Refining a nanobody against a bacterial alpha/beta hydrolase

A lone tryptophan sits near the end of the target sequence, in a helix that forms a binding site together with a beta strand and nearby loops. The target is a bacterial alpha/beta hydrolase, possibly just one domain of it, and the binder is a nanobody. Every structure and outcome here is predicted by computation, not measured.

Target sequence: MNGGSIPYLSNITIPTLDLYGTEDIDPVLTTVNQRQAASSHNTRYSQKQIKGDHFFNDQNELLTQTVGDWLK

Starting nanobody: QVQLQESGGGLVQPGGSLRLSCAASGLTSSNVLMGWFRQAPGKEREFVAMILWSSGSTDYADSVKGRFTISRDNGKNTVYLQMDSLKPEDTAVYYCAALPLRRGSLILTVDGYSWGQGTQVTVSS

Computed backbone of the complex, before any changes:
């Protein structure tokens, strides 16, 4: 799943937020460093971990504020 | 495709109020961040407010906190921006925006937004 995003990330330079949860699924958690490395060319890439599962259940305010902070 | 139509802009005196509306069509999921951005002449488009459609959770730019309120009407697929205590520096074209959130991965990019055509707000004595 998120290992499939690595070719995409390596080819973009637009502002990008890679947001994942502390209780995310294994394909997300095991590829954190690979996604960061694939994005090393993109100075507008941000990778951020927040509390939550893969769908951010029960974290609606934190999700919204995190995206809002990225947009500011 | 998602289509957004803004309305409610106009000319208002400082201290006045306006309510903007954004009617959305083509939304296939409630997993979407809806929001307002604005652009003054010669400046970059800037974030104003956003609402997570599914929950109603909100966030605001610091410059508008306490004066602007974003809200939604689930039955009409419409987002509102209530703007109170307007100042001349609020003068801008206001754009409605939609950012679909993908299930399974939250890689967000700026080209993922859908935009409305904009509505002019002018605050002038």
């Amino acid at each position: 799943m998120n290992g499939g995003s690595i070719p995409y990330l390596s080819n973009i330079t637009i502002p990008t937020l890679d947001l994942y949860g502390t209780e995310d699924i294994d394909p997300v958690l095991t590829t954190v460093n690979q996604r960061q490395a694939a994005s090393s060319h993109n100075t507008r890439y941000s990778q951020k971990q927040i509390k939550g599962d893969h769908f951010f259940n029960d974290q609606n305010e934190l999700l919204t504020q995190t995206v809002g902070d990225w947009l500011k | 495709q998602v289509q957004l139509q803004e309305s409610g802009g106009g000319l208002v005196q400082p201290g006045g109020s306006l309510r903007l509306s954004c009617a959305a069509s083509g939304l296939t999921s409630s997993n979407v961040l809806m929001g307002w951005f604005r652009q003054a002449p010669g400046k970059e488009r800037e974030f104003v407010a956003m609402i997570l459609w599914s929950s109603g959770s909100t966030d605001y730019a610091d410059s508008v906190k306490g004066r602007f309120t974003i809200s939604r009407d689930n039955g009409k697929n419409t987002v509102y921006l209530q703007m109170d205590s307007l100042k001349p520096e609020d003068t801008a074209v206001y754009y409605c925006a939609a950012l679909p959130l993908r299930r399974g991965s939250l890689i967000l990019t700026v080209d993922g937004y859908s935009w409305g055509q904009g509505t002019q707000v002018t605050v002038s004595s």

Numbering runs sequentially along each chain, not by an antibody scheme. At the start, the binder's CDR3 loop pairs backbone to backbone with target P15, L17 and L19, and binder L108 rests against the tryptophan, W70. CDR1, CDR2 and framework residues cover the target helix around V67 and L71. Each round makes substitutions in the parent, the best binder so far, and is judged against it.

With L106K/V110I in place, the binder is predicted to outbind the parent. The lysine keeps the leucine's backbone bond to target L19 and its packing on L19 and F56, and adds a hydrogen bond to the backbone of target H54. Lysine can do both because its hydrocarbon stem ends in an amine. The larger I110 trades target I14 for W70 while holding P15. Either change may account for the gain, and both enter the new parent.

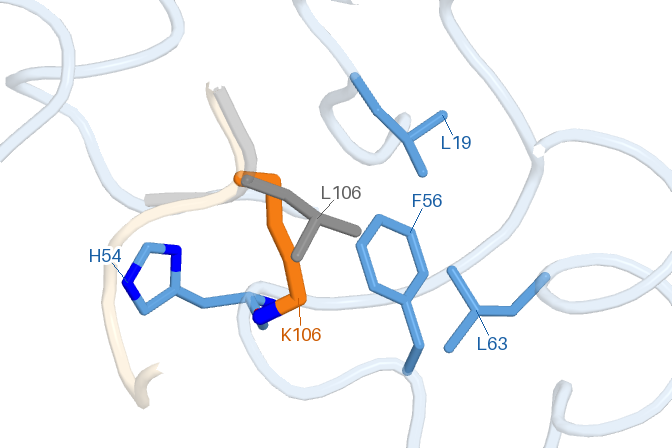
L106K near target L19, H54 and F56, with the old side chain gray, the new one orange and target residues blue. Each close-up shows one of several predicted models, with close polar atoms joined by dashes; only those that persist from model to model count as bonds in the text.

In the second round, D59R is predicted to weaken binding. Binder D59 forms a salt bridge with target K72 but lies near the like charge of D69. Arginine reverses this, pairing with D69 and facing K72, and binder F47 and Y60 also lose their hold on K72. That lysine is probably the more valuable partner, and D59 stays.

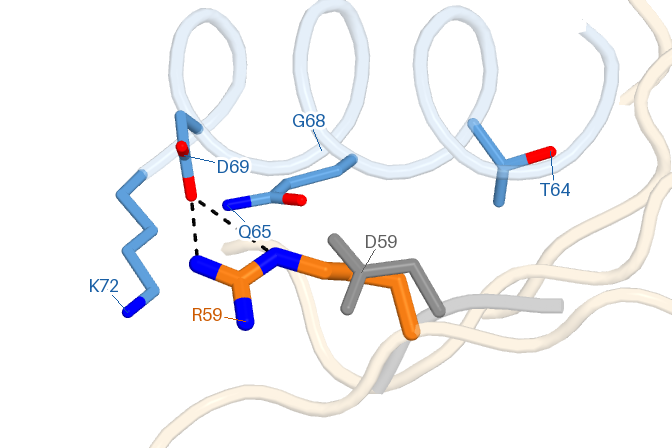
D59R with target Q65, G68, D69 and K72.

In a word, the prediction for M34T/T109Y is neutral. Binder position 34 has no steady contact with either side chain. The tyrosine at 109 keeps target Y8 and T16 and exchanges I14 for I12, so the ring seems to fit without adding much. Neither substitution is kept.

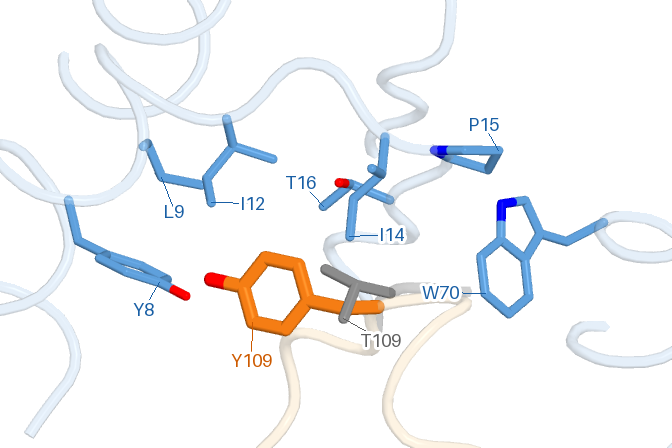
T109Y among target Y8, I12, I14 and T16.

S55D/G104A/Y113N weakens predicted binding. Binder D55 gains a hydrogen bond to target N60, but A104 loses the glycine's backbone bond to target H54, and the small, polar N113 no longer reaches target L71. Binder L108 also leaves W70. These losses plausibly outweigh the gain, and the set is discarded.

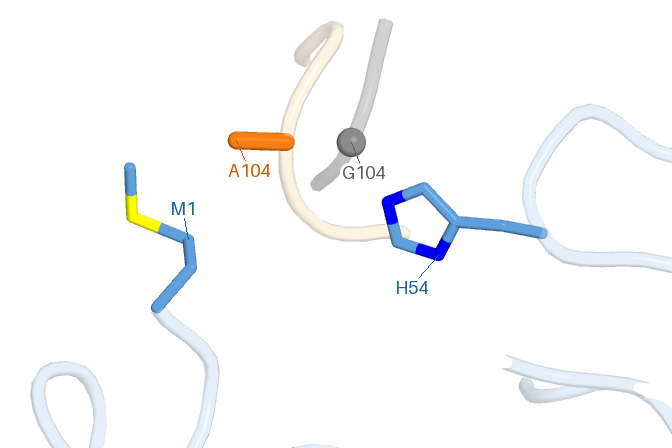
G104A beside target M1 and H54.

For the L33I/R103Y/T109L variant, computed affinity declines sharply. Binder I33 still meets target V67, but Y103 gives up the arginine's packing on target F55 and finds no steady replacement. L109 loses target I14, and binder I107 comes away from target D18. CDR3 appears less well seated, and the parent stands.

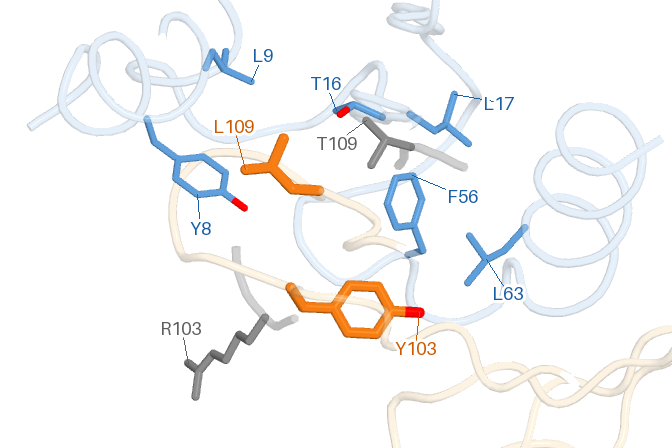
T109L and R103Y with target Y8, T16 and F56, the old binder laid onto the new pose.

With L33I alone, the modelled binder underperforms the parent, though less severely. Both isomers pack on target V67, so the contacts do not explain the drop. Isoleucine branches closer to the backbone and may fit less comfortably there. Leucine is retained.

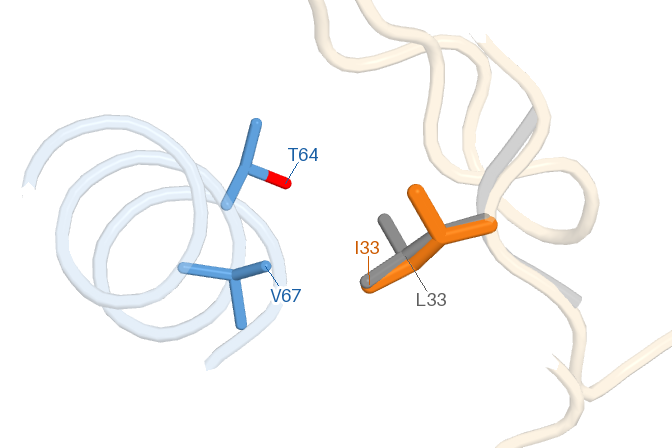
L33I next to target T64 and V67.

The computation predicts weaker binding for I107R. The isoleucine packs against target D18, whereas the arginine lies on target Y8 and L9 and forms no salt bridge with the aspartate. A positive charge without a partner may be a poor trade, and the substitution is dropped.

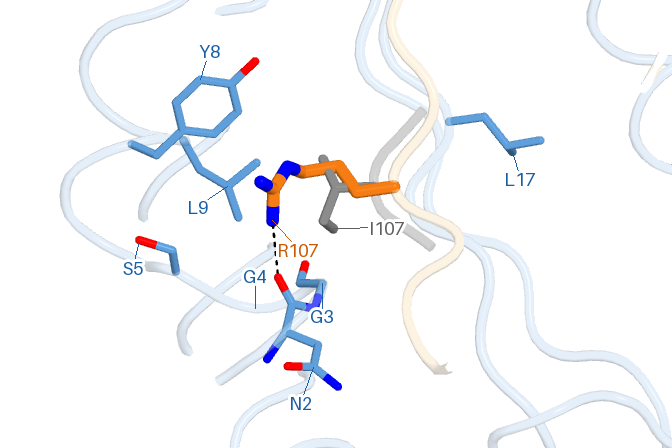
I107R near target S5, Y8 and L9.

The predicted verdict on L108G/T109V/Y113H is worse. Glycine keeps the backbone bond to target L17 but has no side chain to pack on L17, V67 and W70. V109 retains only target I14, H113 leaves target L71, and binder K106 loses its backbone pairing with target L19. The loop is probably left with too little support, and the parent is unchanged.

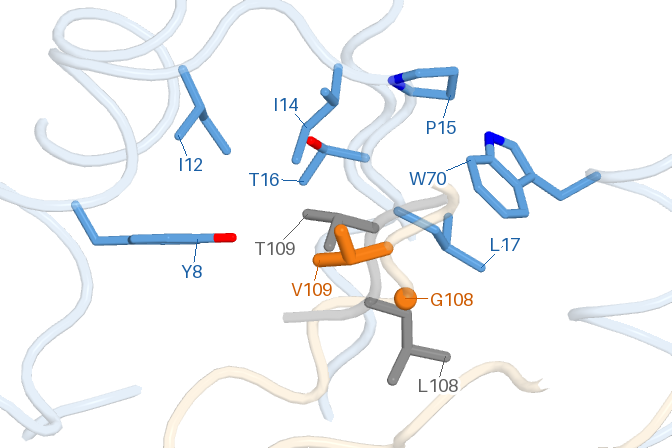
T109V and L108G with target I14, T16, L17 and W70.

D111W lowers the expected affinity. The tryptophan packs on target I14, as the aspartate already does, while binder T109 loses target Y8. The large ring seems to disturb a neighbor without finding a new partner, so D111 remains.

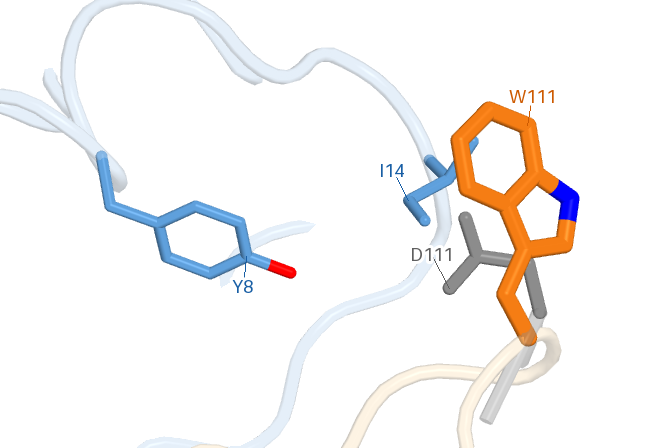
D111W beside target Y8 and I14.

For L108M, predicted affinity also declines. Methionine preserves the backbone bond to target L17 and the packing on L17, V67 and W70, so the contacts offer no explanation. A more flexible chain may simply fill this hydrophobic patch less snugly. Leucine stays.

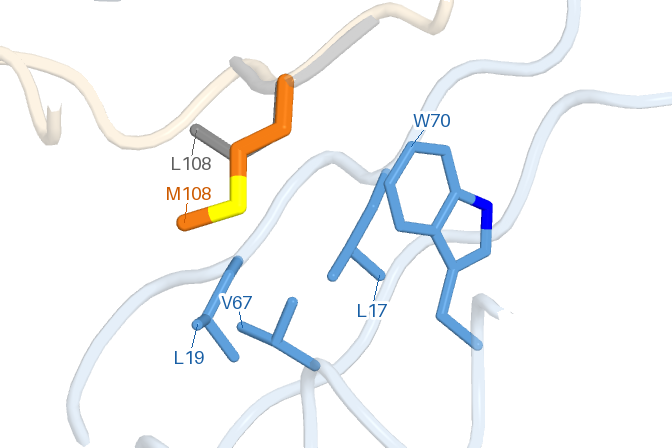
L108M against target L17, V67 and W70.

Carrying S55G/G104R/T109Y, the binder is expected to outbind the parent. The pose shifts. Binder R104 packs on target Y8, replacing the glycine's bond to H54, while Y109 hydrogen-bonds to target S5 and lies across L9, T16 and D18. G55 only grazes target N60, but binder S57 gains hydrogen bonds to the N60 backbone and to T64. Binder K106 gives up its pairing with target L19, and R103 leaves target F55.

Since T109Y gave no predicted gain alongside M34T, any benefit from it probably depends on its companions and the new pose. All three substitutions pass into the new parent.

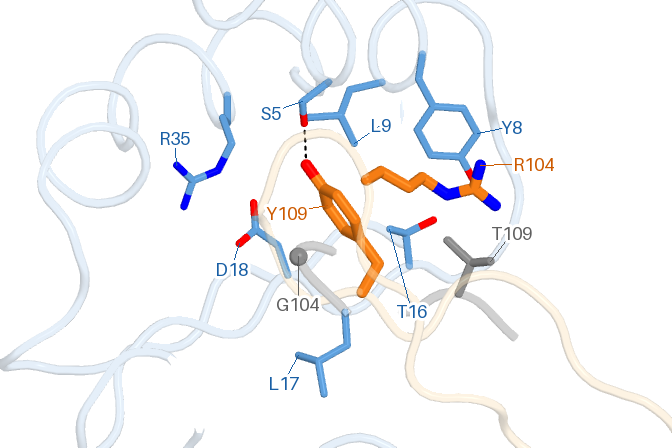
T109Y and G104R with target S5, Y8, L9, T16 and D18, the old binder laid onto the new pose.

W53N/S54I is predicted to leave binding about the same. Neither original residue touches the target steadily. Binder I54 gains a hydrogen bond to target N60, but through its backbone, so these CDR2 side chains appear to matter little. The pair is not adopted.

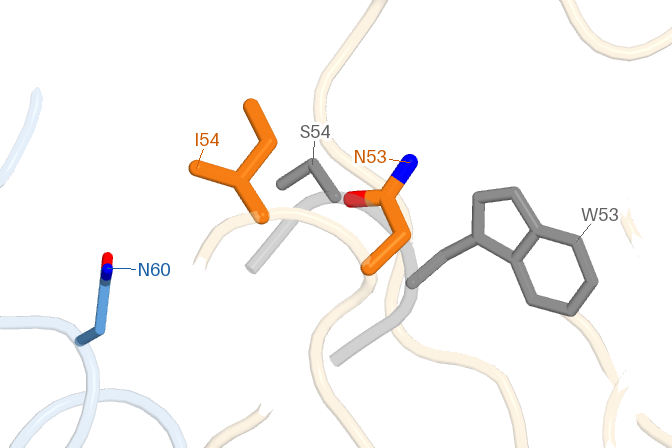
S54I and W53N near target N60.

Summed up, the prediction for L33Y/K106W/D111F is a tie. Binder Y33 adds hydrogen bonds to target T64, and W106 extends the lysine's packing on target I25 to P27. F111 gains packing on target Y8 and I12 but cannot make the aspartate's hydrogen bond to Y8, and binder M50 leaves target L71. Gains and losses may cancel, and the parent is kept.

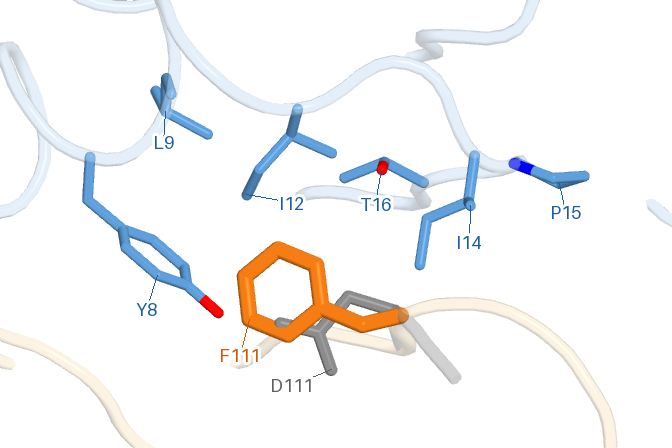
D111F among target Y8, I12 and T16.

I107E improves predicted binding. In the shifted pose, the isoleucine lies against target R35. Glutamate keeps that packing, adds target G3, and hydrogen-bonds to both the side chain and backbone of target S5. A carboxylate suits these donors, and the positive charge of R35 may help, although no salt bridge is seen. The gain belongs to this one substitution, which joins the parent.

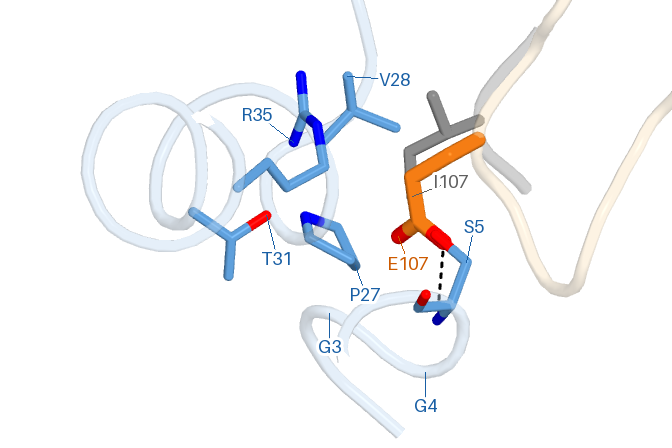
I107E with target G3, S5 and R35.

For D59Q/D111S/Y113W, modelled affinity falls steeply. The neutral Q59 packs along the target helix but forfeits the salt bridge to K72. S111 bonds to target P15 and T16 while abandoning Y8. Binder Y113 now spans target P15, W70 and L71, whereas tryptophan only brushes L71. Any of these losses could contribute, and the set is rejected.

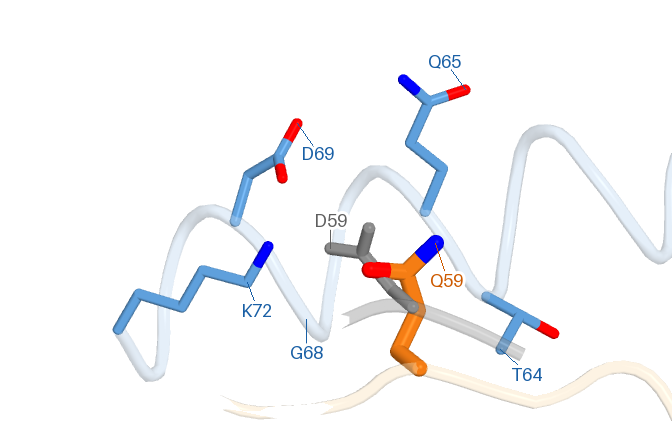
D59Q along target T64, Q65, G68, D69 and K72.

With S105Y/Y109K, the binder is predicted to fall far short of the parent. Binder Y105 adds packing on target S5, but K109 loses the tyrosine's hydrogen bond to S5 and its packing on S5 and T16. Lysine makes no salt bridge with target D18 in return. Losing the broad ring is a likely cause, though Y105 may share the blame. Neither is kept.

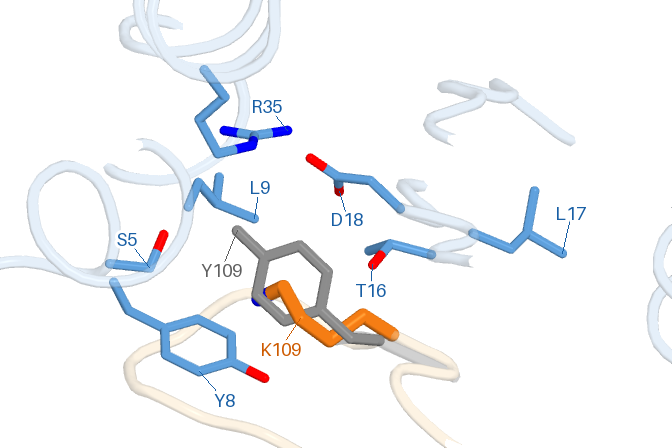
Y109K with target S5, L9, T16 and D18.

The calculation for T58L/L101M predicts little change in binding. Binder position 58 only skims target T64 with either residue. M101 settles onto target L63, while binder E107 loses target G3. These seem to be minor adjustments, and the parent stands.

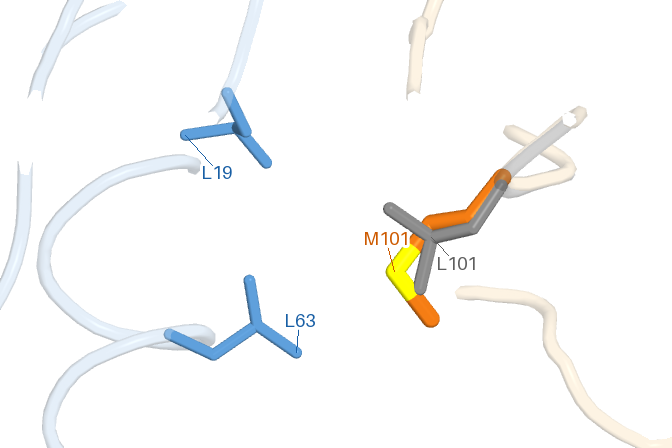
L101M near target L19 and L63.

The computed verdict on L33V/D111S/Y113F is much worse. Each side chain shrinks and gives something up: V33 loses target T64, S111 keeps a hydrogen bond to target Y8 but no longer packs on it, and F113 loses target P15. Binder S57 also leaves target N60. The interface seems to loosen in several places at once, and the variant is set aside.

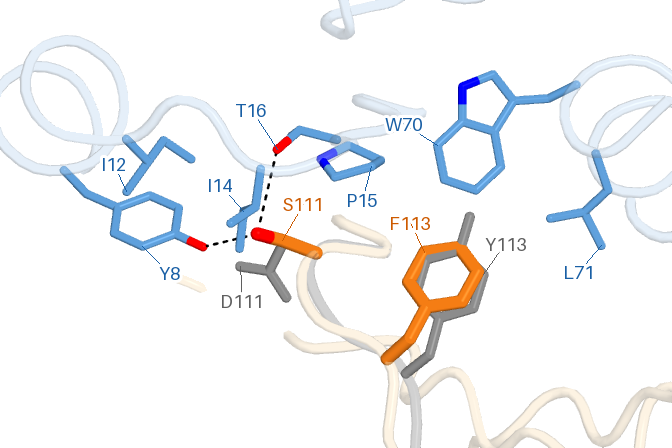
D111S and Y113F with target Y8, P15, T16, W70 and L71.

Y109T/G112S greatly weakens predicted binding. The restored threonine touches target I14 and T16 but not S5, L9 or D18, and S112 has no steady contact. Binder E107 loses its bond to the target S5 backbone, and D111 its packing on target Y8. The tyrosine may therefore brace its neighbors, although an effect of replacing the flexible glycine cannot be excluded. The parent is retained.

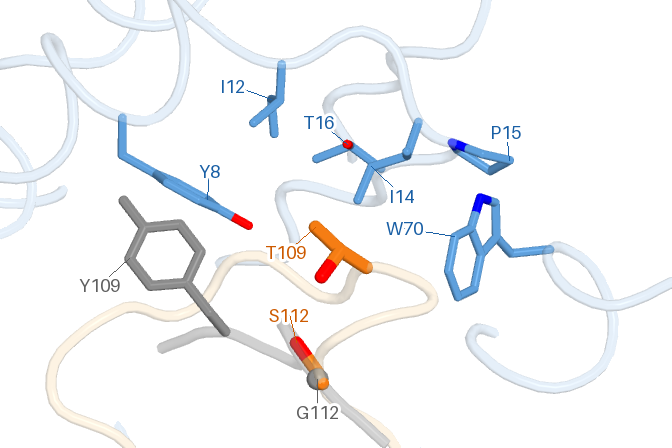
Y109T and G112S with target Y8, I14 and T16, the old binder laid onto the new pose.

The best design overall is the one made in round 14, carrying S55G/G104R/L106K/I107E/T109Y/V110I. It is predicted to bind far better than the starting nanobody, with a confidently modelled interface.

Final nanobody: QVQLQESGGGLVQPGGSLRLSCAASGLTSSNVLMGWFRQAPGKEREFVAMILWSGGSTDYADSVKGRFTISRDNGKNTVYLQMDSLKPEDTAVYYCAALPLRRRSKELYIDGYSWGQGTQVTVSS

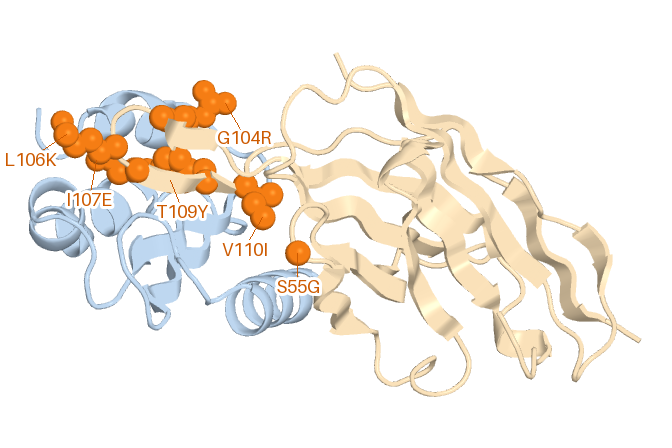
The final complex, with the target pale blue, the binder pale orange and side chains that differ from the start as orange spheres.

The predictions favor a CDR3 that pairs with the target's strand and places hydrophobic side chains beside it. In the final model, that pairing has slid by two residues. Binder L108 now bonds to target L19 and packs on F56, while I110 bonds to L17 and covers L17, V67 and W70. Lessons from the earlier pose therefore need care when applied to this one.

Around target S5, Y8 and R35, the predictions favor side chains that both pack and hydrogen-bond: glutamate at binder 107, tyrosine at 109, arginine at 104 and aspartate at 111. Only the glutamate's benefit is shown in isolation. Along the target helix, they favor leucine at binder 33 against T64 and V67, aspartate at 59 for K72, and tyrosine at 113 over P15, W70 and L71. Binder F37, F47 and M50 complete the hydrophobic cover of L71, and S57 bonds to target N60 and T64.

The single substitutions to avoid, all judged in the earlier pose, are isoleucine at binder 33, arginine at 59 or 107, methionine at 108 and tryptophan at 111. Every variant that replaces Y113, removes the established Y109 or puts serine at 111 is also predicted to bind less well, though always with other changes present. Above all, the predictions favor side chains that suit their own patch of the target without dislodging their neighbors.